Target: polymer-forming cytoskeletal protein from *Chitinophaga* (possibly one domain of it), sequence: MLPLKDLIKKAFGKDMFLIPGQVSVQGAIESTIPGRIDGNVRGDVRTEGTLVIGKTATIRGNIYATDLEAFGKVYGDVFVSNKAVISNKAYIRGDVTALILEVEQDAVIEGAIRKHPTEADDVIPPPAEEDEVKPAPEEDEEKASSWF

Starting binder, an 80-residue minibinder: DELDAEFERVVAEVEAEGFEVVDALAYDDPDLAFRMALFRRLRPGPDGDYLLVVLIRNGDEIPVSMSPLKDPVTLTLAPQ

Structure prediction before any mutation:
Amino acid sequence: MLPLKDLIKKAFGKDMFLIPGQVSVQGAIESTIPGRIDGNVRGDVRTEGTLVIGKTATIRGNIYATDLEAFGKVYGDVFVSNKAVISNKAYIRGDVTALILEVEQDAVIEGAIRKHPTEADDVIPPPAEEDEVKPAPEEDEEKASSWF
Amino acid sequence: DELDAEFERVVAEVEAEGFEVVDALAYDDPDLAFRMALFRRLRPGPDGDYLLVVLIRNGDEIPVSMSPLKDPVTLTLAPQ
Repeated sequence: MLPLKDLIKKAFGKDMFLIPGQVSVQGAIESTIPGRIDGNVRGDVRTEGTLVIGKTATIRGNIYATDLEAFGKVYGDVFVSNKAVISNKAYIRGDVTALILEVEQDAVIEGAIRKHPTEADDVIPPPAEEDEVKPAPEEDEEKASSWF
Repeated sequence: DELDAEFERVVAEVEAEGFEVVDALAYDDPDLAFRMALFRRLRPGPDGDYLLVVLIRNGDEIPVSMSPLKDPVTLTLAPQ
């Protein structure tokens, strides 16, 4: 009988979680390994690695990952510490926080896009022509550049 | 069949490591065939452990995915 460690090596040659299509999961998925979801999830999904949300997947909850490739649907907020790729035909209804965000043609995000919290506060360029420094100013980046 | 035999073998191996099956699913379709089980550790510690195991047919191979989980989940199949 193989030890559990050897059984994992036999599987995919690496640790990865998988939720196949046709499976519905209710509850939080919290893991330290990368994963792929092709089924449906009602609950939050958290991993310390790369998460792939397949085109048949629907996630109703928040997502926390290091890297994300989303091909399916997400109803919740997305928190990615590095890079998020929202592939064509993907749909996200919620806010997306990432260090690097790539949105492919025909992808839809219905929510705010935010910089990762560890970056300097430079989401709003300082050279707002009509605003004070901190309130959410309305400004064009072209005018912002010319003032600072 | 081969998928069922491999699943029974994997379940036995995981149970021998001190886990018990708490839920299992099976699905068969020309384009998708898998077996999966949620296991719980028999001797709970302060943080109890769960393991999610999936066997999925890929051509002539049946790769196995094993995933530790912090909390239990409920697994169902989509209705036809």

A structure prediction model produced every structure and binding outcome described here; nothing was measured in a lab.

### Round 1: F34E/V64L

The first round made two replacements. F34, on the binder's second strand, packed against the target's P20 and V23. V64, on the fourth strand, sat against the target's A11. The double mutant is expected to be a far weaker binder, so the parent stayed as it was. The model found no placement it could trust, which leaves no new contacts to read. Putting a negative charge where an aromatic ring met nonpolar residues is a likely culprit, but V64L was never tested apart from it.

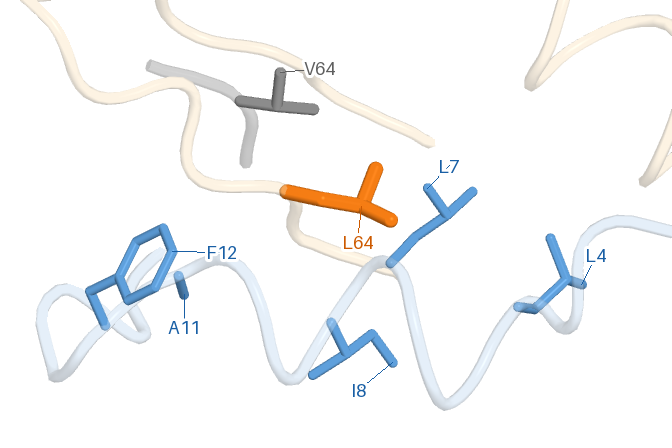
Close-up of V64L, with the old side chain in gray, the new one in orange and target residues L4, L7, I8, A11 and F12 in blue. Dashes in these pictures mark polar contacts in a single prediction; the discussion ignores those that don't recur across predictions.

### Round 2: V64I/K70S

V64 still packed on the target's A11, and K70, in the loop after strand four, lay along the target's E30. With both replaced, predicted binding was essentially unchanged, and the parent was kept. I64 held on to A11, while S70 made little contact with E30. Isoleucine is close to valine in shape and character, which probably explains the easy swap at 64. Losing the lysine had no visible cost in this pairing.

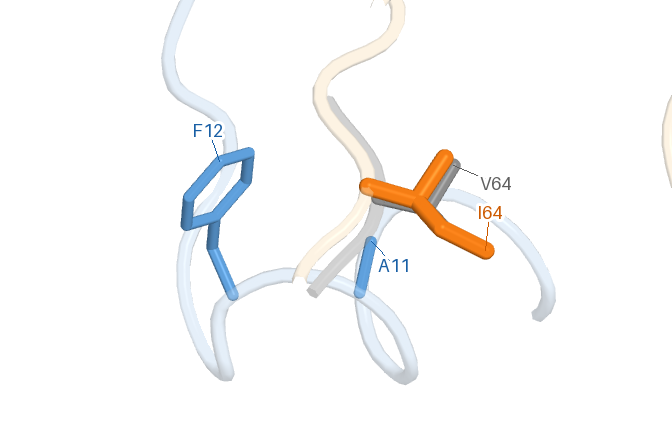
Close-up of V64I beside target residues A11 and F12.

### Round 3: Y27F/K70F

Y27, on the first strand, packed on the target's Q22, and K70 on its E30. This pair ranks lower than the parent and was not carried forward. Both phenylalanines kept those contacts, though L32 elsewhere on the binder lost its packing on the target's G21. Swapping lysine's positive charge for a ring beside a glutamate looks unfavorable, but K70S also removed that charge without a predicted penalty. The contacts don't settle the cause.

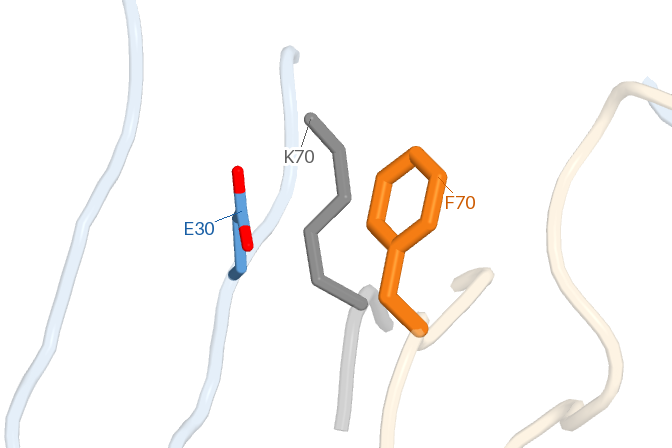
Close-up of K70F beside target residue E30.

### Round 4: D71V

D71, in the same loop as K70, placed its negative charge close to the target's E30, an apparent mismatch. Valine replaced it. The variant is predicted to bind more weakly, and the parent stood. V71 packed on E30, and the binder's E17 picked up a contact with the target's L4. Relieving a like-charge pair should help on paper, so the contacts do not explain this result.

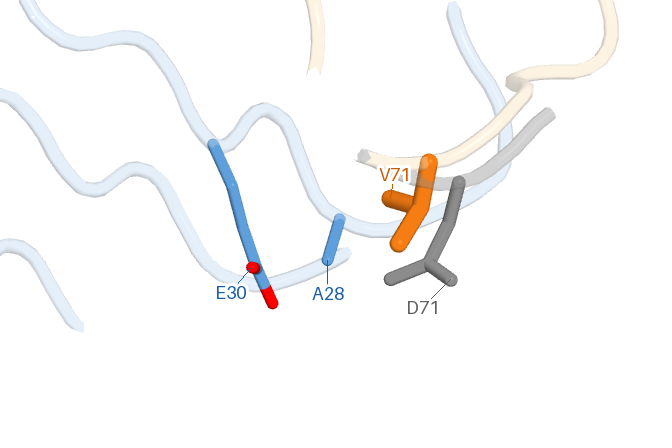
Close-up of D71V beside target residues A28 and E30.

### Round 5: P63E

P63, at the start of strand four, made only slight contact with the target's A11 and F12. Glutamate took its place. This single replacement is predicted to stabilize the complex, and it became the new parent. E63 formed a salt bridge with the target's K14. Nearby, V64 gained backbone pairing with K14, V54 packed on L18 and S67 hydrogen-bonded to S31, while V64 let go of A11 and M66 of L7. Opposite charges meeting at K14 are the simplest explanation.

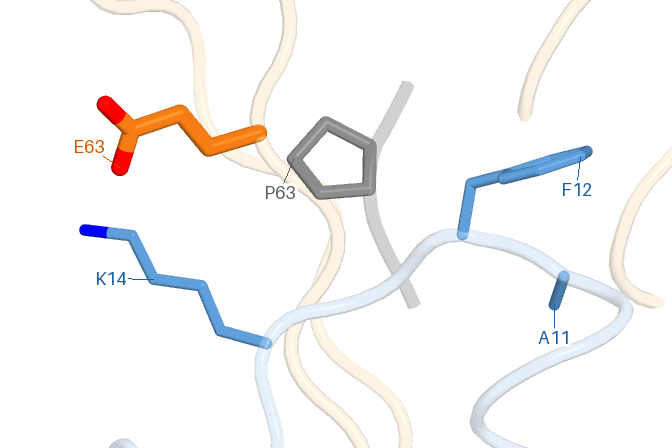
Close-up of P63E beside target residues A11, F12 and K14.

### Round 6: M66S/A78I

M66, mid-strand four, packed on the target's I8 and A11 and paired through its backbone with K14 and M16. A78, in the C-terminal loop, packed on Q22 and paired with it through the backbone. The double replacement is expected to be a stronger binder and became the parent. S66 gave up the side-chain packing but kept both backbone pairings. I78 kept its pairing and spread over Q22, V23, S24 and N40. P68 lost a contact with L4. The larger nonpolar side chain at 78 probably helped, though the two changes were not separated.

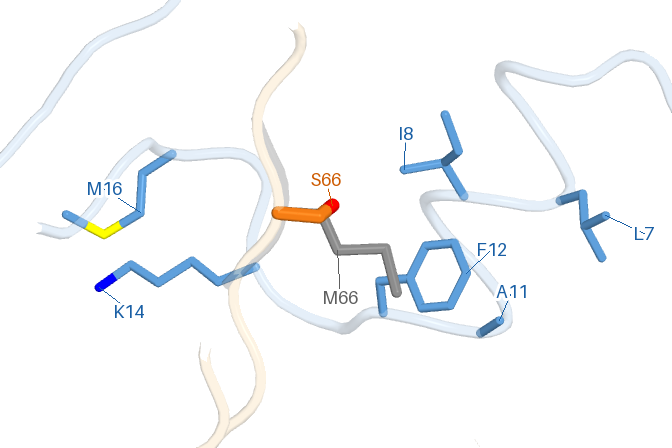
Close-up of M66S beside target residues L7, I8, A11, F12, K14 and M16.

### Round 7: L51P/T76V

L51, on strand three, packed on the target's I8. T76, on strand five, paired backbone to backbone with S24. Together, the replacements are predicted to destabilize the complex severely, and the parent was retained. Again the model gave no trustworthy placement. Proline fits poorly inside a strand, so L51P is the natural suspect, but this round cannot clear T76V.

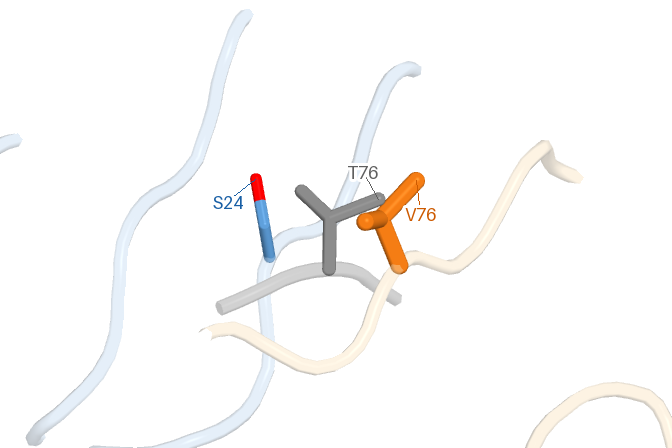
Close-up of T76V beside target residue S24.

### Round 8: L25I/V54M

L25, on strand one, packed on the target's V23, and V54, on strand three, on L18 and P20. Swapping both for other nonpolar residues gave a variant that ranks lower, so neither went forward. I25 and M54 touched the same target residues as before. F34 gained a contact with Q22, and V64 lost its backbone pairing with K14. Nothing in these contacts clearly accounts for the drop.

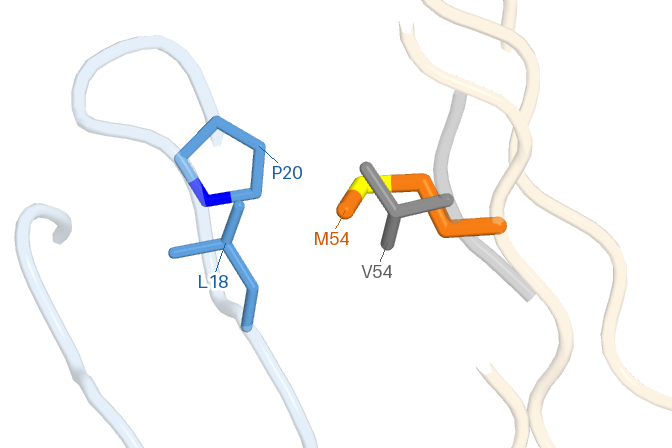
Close-up of V54M beside target residues L18 and P20.

### Round 9: M36I/Q80E

M36, on strand two, packed on the target's P20 and V23, while Q80, at the C-terminus, hydrogen-bonded to Q22. Predicted binding was reduced with both replaced, and the parent remained. I36 kept P20 but lost V23, and E80 made little contact with Q22. D71 also moved out of E30's reach. Isoleucine is shorter than methionine, which may explain the lost packing; how much each change cost is unknown.

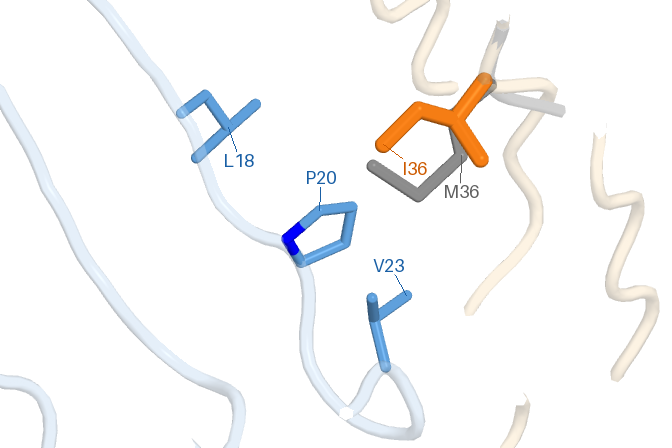
Close-up of M36I beside target residues L18, P20 and V23.

### Round 10: T76S

T76 met the target's S24 through backbone pairing alone. Serine in its place left predicted binding about where it was, and the parent was not changed. S76 made the same pairing. Since the contact belongs to the backbone, a small change in side chain would be expected to matter little.

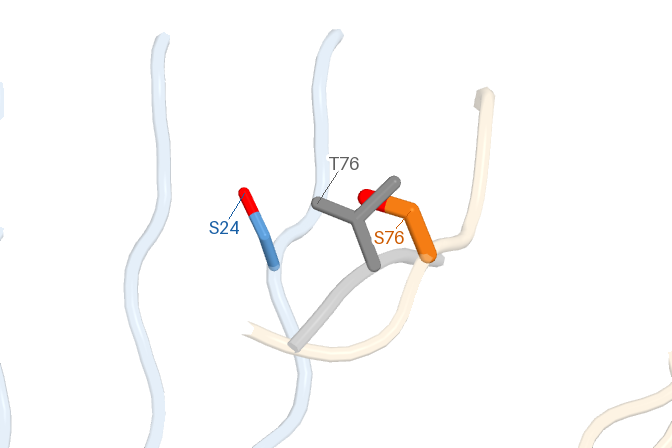
Close-up of T76S beside target residue S24.

### Round 11: I56V/S66F

I56, on strand three, lay near the target's L18 with little real contact. S66 paired through its backbone with K14 and M16. The double mutant is predicted to bind more weakly and was dropped. V56 did pack on L18, and F66 packed on I8, A11 and F12, but the backbone pairings at 66 disappeared. So did V64's pairing with K14, V54's packing on L18 and S67's hydrogen bond to S31. The bulky ring may have cost more in strand pairing than it returned in packing.

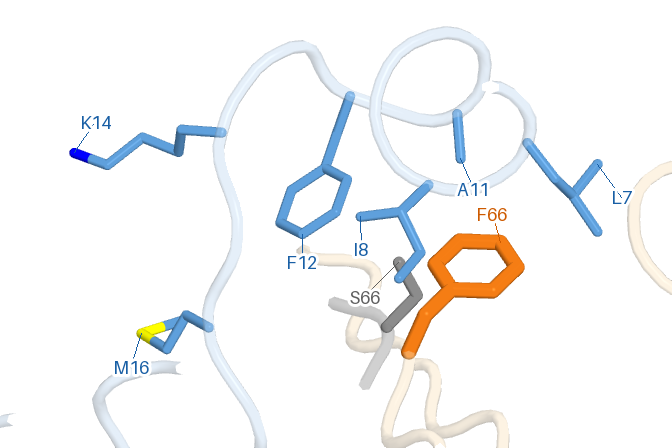
Close-up of S66F beside target residues L7, I8, A11, F12, K14 and M16.

### Round 12: T74K

T74, at the start of strand five, paired backbone to backbone with the target's Q26. Lysine here is expected to bind about as well as the parent, which was kept. K74 preserved the pairing, while V64 lost its own with K14. As at 76, the contact did not depend on the side chain.

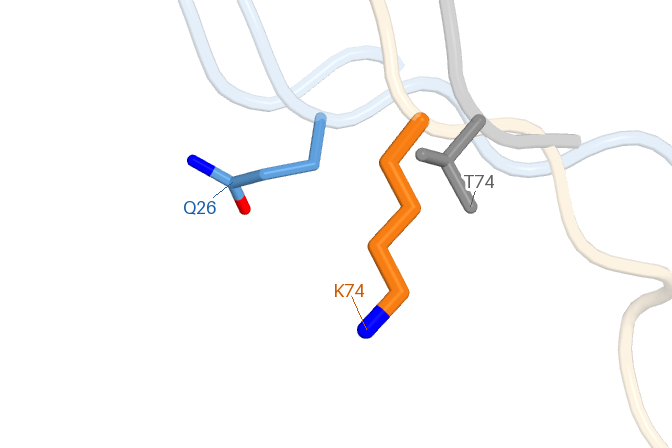
Close-up of T74K beside target residue Q26.

### Round 13: P68I

P68, late in strand four, used its backbone to hydrogen-bond to the target's S31. With isoleucine there, the design is expected to be a weaker binder, and the parent stayed. I68 packed on L4, but the hydrogen bond to S31 was gone. One new nonpolar contact apparently did not make up for it.

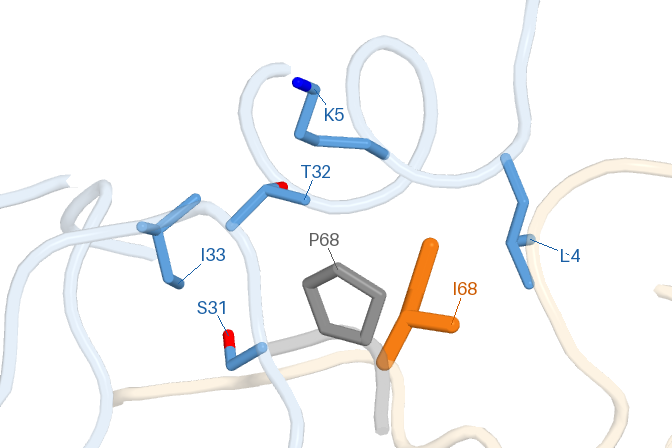
Close-up of P68I beside target residues L4, K5, S31, T32 and I33.

### Round 14: S65G/L69Y

S65 sat near the target's F12, K14, M16 and L18, and L69 near I29, E30 and S31, both with only light contact. Replacing the two put the variant far below the parent in predicted ranking, and it was set aside. Y69 packed on A28 and I29, and G65 stayed near M16 and L18, but the whole binder shifted. E63 formed a salt bridge with the target's R36, and the pairing of V64 with K14 was lost. Glycine's flexibility or tyrosine's bulk could be behind the shift; the round cannot say which.

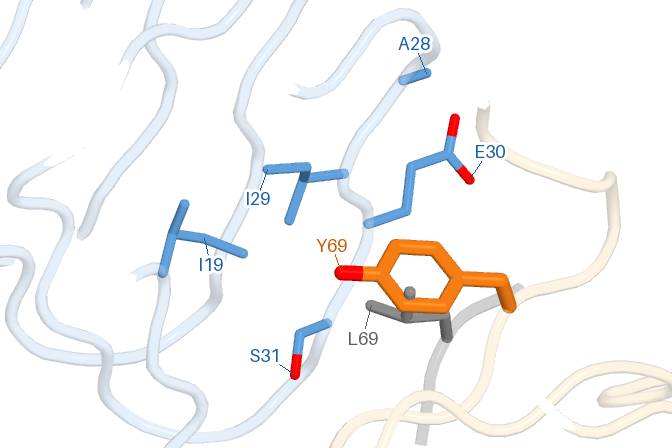
Close-up of L69Y beside target residues I19, A28, I29, E30 and S31.

### Round 15: S65F

S65 came up again, still making only light contact with F12, K14, M16 and L18. This time phenylalanine replaced it, alone. Predicted binding improved, and S65F joined the parent. F65 packed firmly on K14, M16 and L18, at the cost of V54's contact with P20. A large aromatic side chain offers far more nonpolar surface than serine, a good match for M16 and L18.

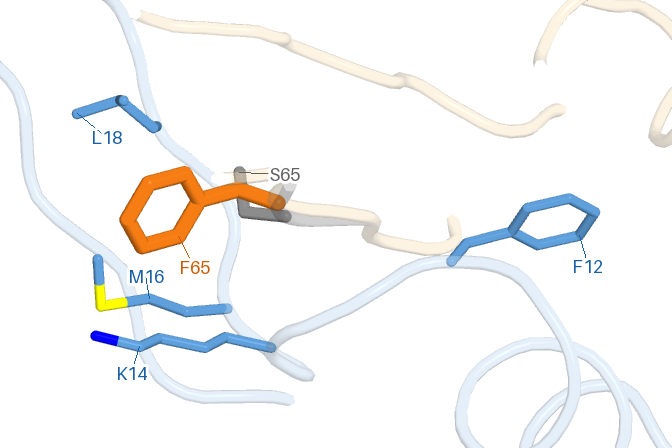
Close-up of S65F beside target residues F12, K14, M16 and L18.

### Round 16: S66A/S67R

S66 used its side chain to hydrogen-bond to the backbone of the target's F12 and paired through its own backbone with K14 and M16. S67 packed on F17 and I33 and hydrogen-bonded to S31. The pair is predicted to bind much more weakly, leaving the parent in place. A66 packed on I8 but lost the pairings. R67 reached E30 and S31 but lost I33, while P68 and K70 lost their hydrogen bonds to S31 and E30. Arginine's size may have pushed the strand out of register with its partners, though S66A shares the blame.

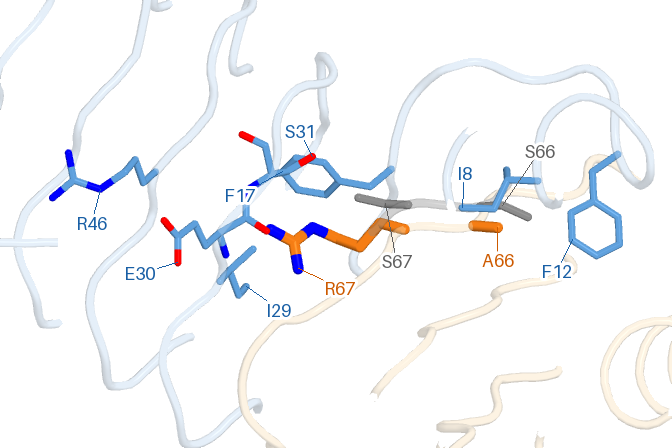
Close-up of S67R and S66A beside target residues I8, F12, F17, I29, E30, S31 and R46.

### Round 17: Y27N

Y27 still packed on the target's Q22. Asparagine made no real difference to predicted binding, and the parent was kept. N27 hardly met Q22. That suggests the tyrosine's contact, at the edge of the interface, contributed little.

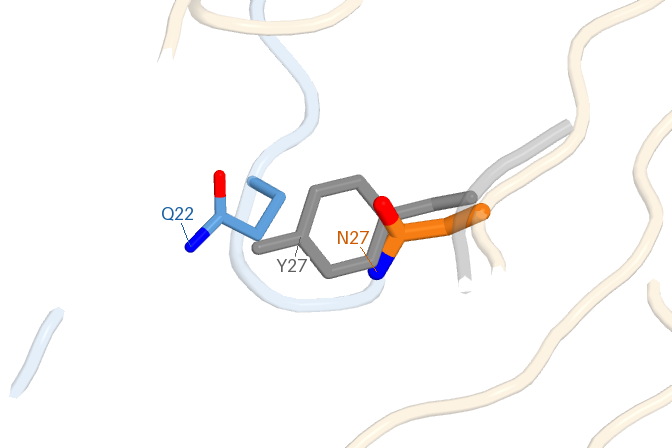
Close-up of Y27N beside target residue Q22.

### Round 18: V73A/L75F

V73, in the loop before strand five, packed on the target's V25 and G27, and L75, on that strand, on V25. The double mutant ranks level with the parent, which was not replaced. A73 kept only G27, while F75 covered V23 as well as V25. The binder's R41 and R43 also reached M1. A smaller side chain at one site and a larger one at the other may have balanced out.

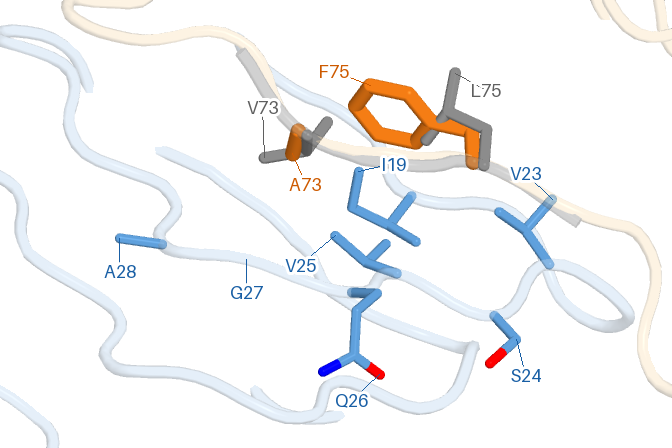
Close-up of V73A and L75F beside target residues I19, V23, S24, V25, Q26, G27 and A28.

### Round 19: S67A/T74E

S67 packed on the target's F17 and I33 with a hydrogen bond to S31, and T74 paired through its backbone with Q26. With both replaced, the complex is predicted to bind more tightly, and the pair was carried forward. A67 kept its packing but gave up the hydrogen bond, and E74 kept its pairing. Alanine may suit the nonpolar F17 and I33 better than serine, but the gain cannot be assigned to either change.

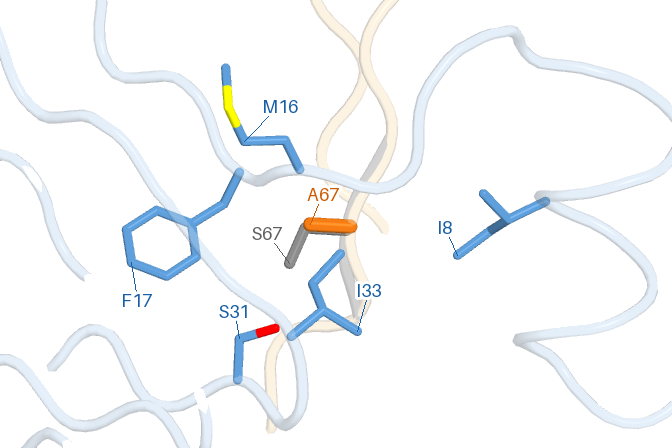
Close-up of S67A beside target residues I8, M16, F17, S31 and I33.

### The overall best

The round 19 design finished on top, carrying P63E/S65F/M66S/S67A/T74E/A78I, and is predicted to bind far more tightly than the starting design.

Final binder: DELDAEFERVVAEVEAEGFEVVDALAYDDPDLAFRMALFRRLRPGPDGDYLLVVLIRNGDEIEVFSAPLKDPVELTLIPQ

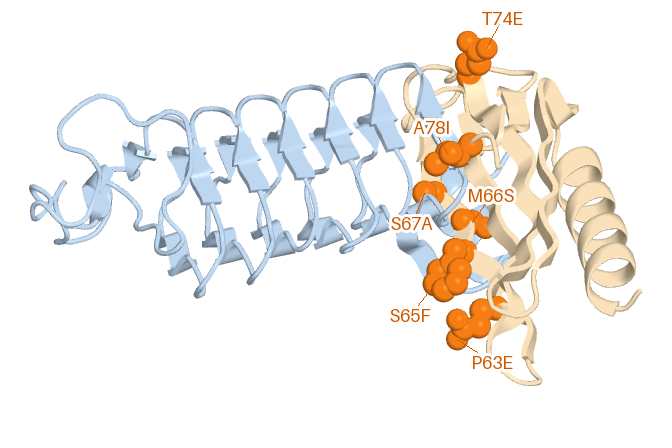
The whole final complex, with the target in pale blue, the binder in pale orange and the side chains that differ from the start as orange spheres.

### What this target wants from a binder

The predictions favor a binder whose fourth strand carries the center of the interface, running along the target's K14 to F17 and on to S31. Position 63 wants a negative charge to meet K14, and position 65 a large aromatic to cover M16 and L18; both were tested alone. Position 66 seems to want a small residue that preserves backbone pairing, with serine the best seen. Position 67 also looks best small, and P68 is worth keeping for its backbone bond to S31.

Around that strand, nonpolar side chains at 25, 34, 36 and 54 cover the target's L18, P20 and V23, and even conservative swaps there came with predicted losses, always in pairs. On strand five, backbone pairing with S24 and Q26 does the work, so the side chains at 74 and 76 have some freedom. Isoleucine at 78 probably adds useful packing beside Q22 and V23.

The things to avoid are a charge at 34, proline at 51, and bulk at 66 or 67, all with some doubt because each was tested alongside another change. D71 is best left alone, even though its charge looks wrong beside E30.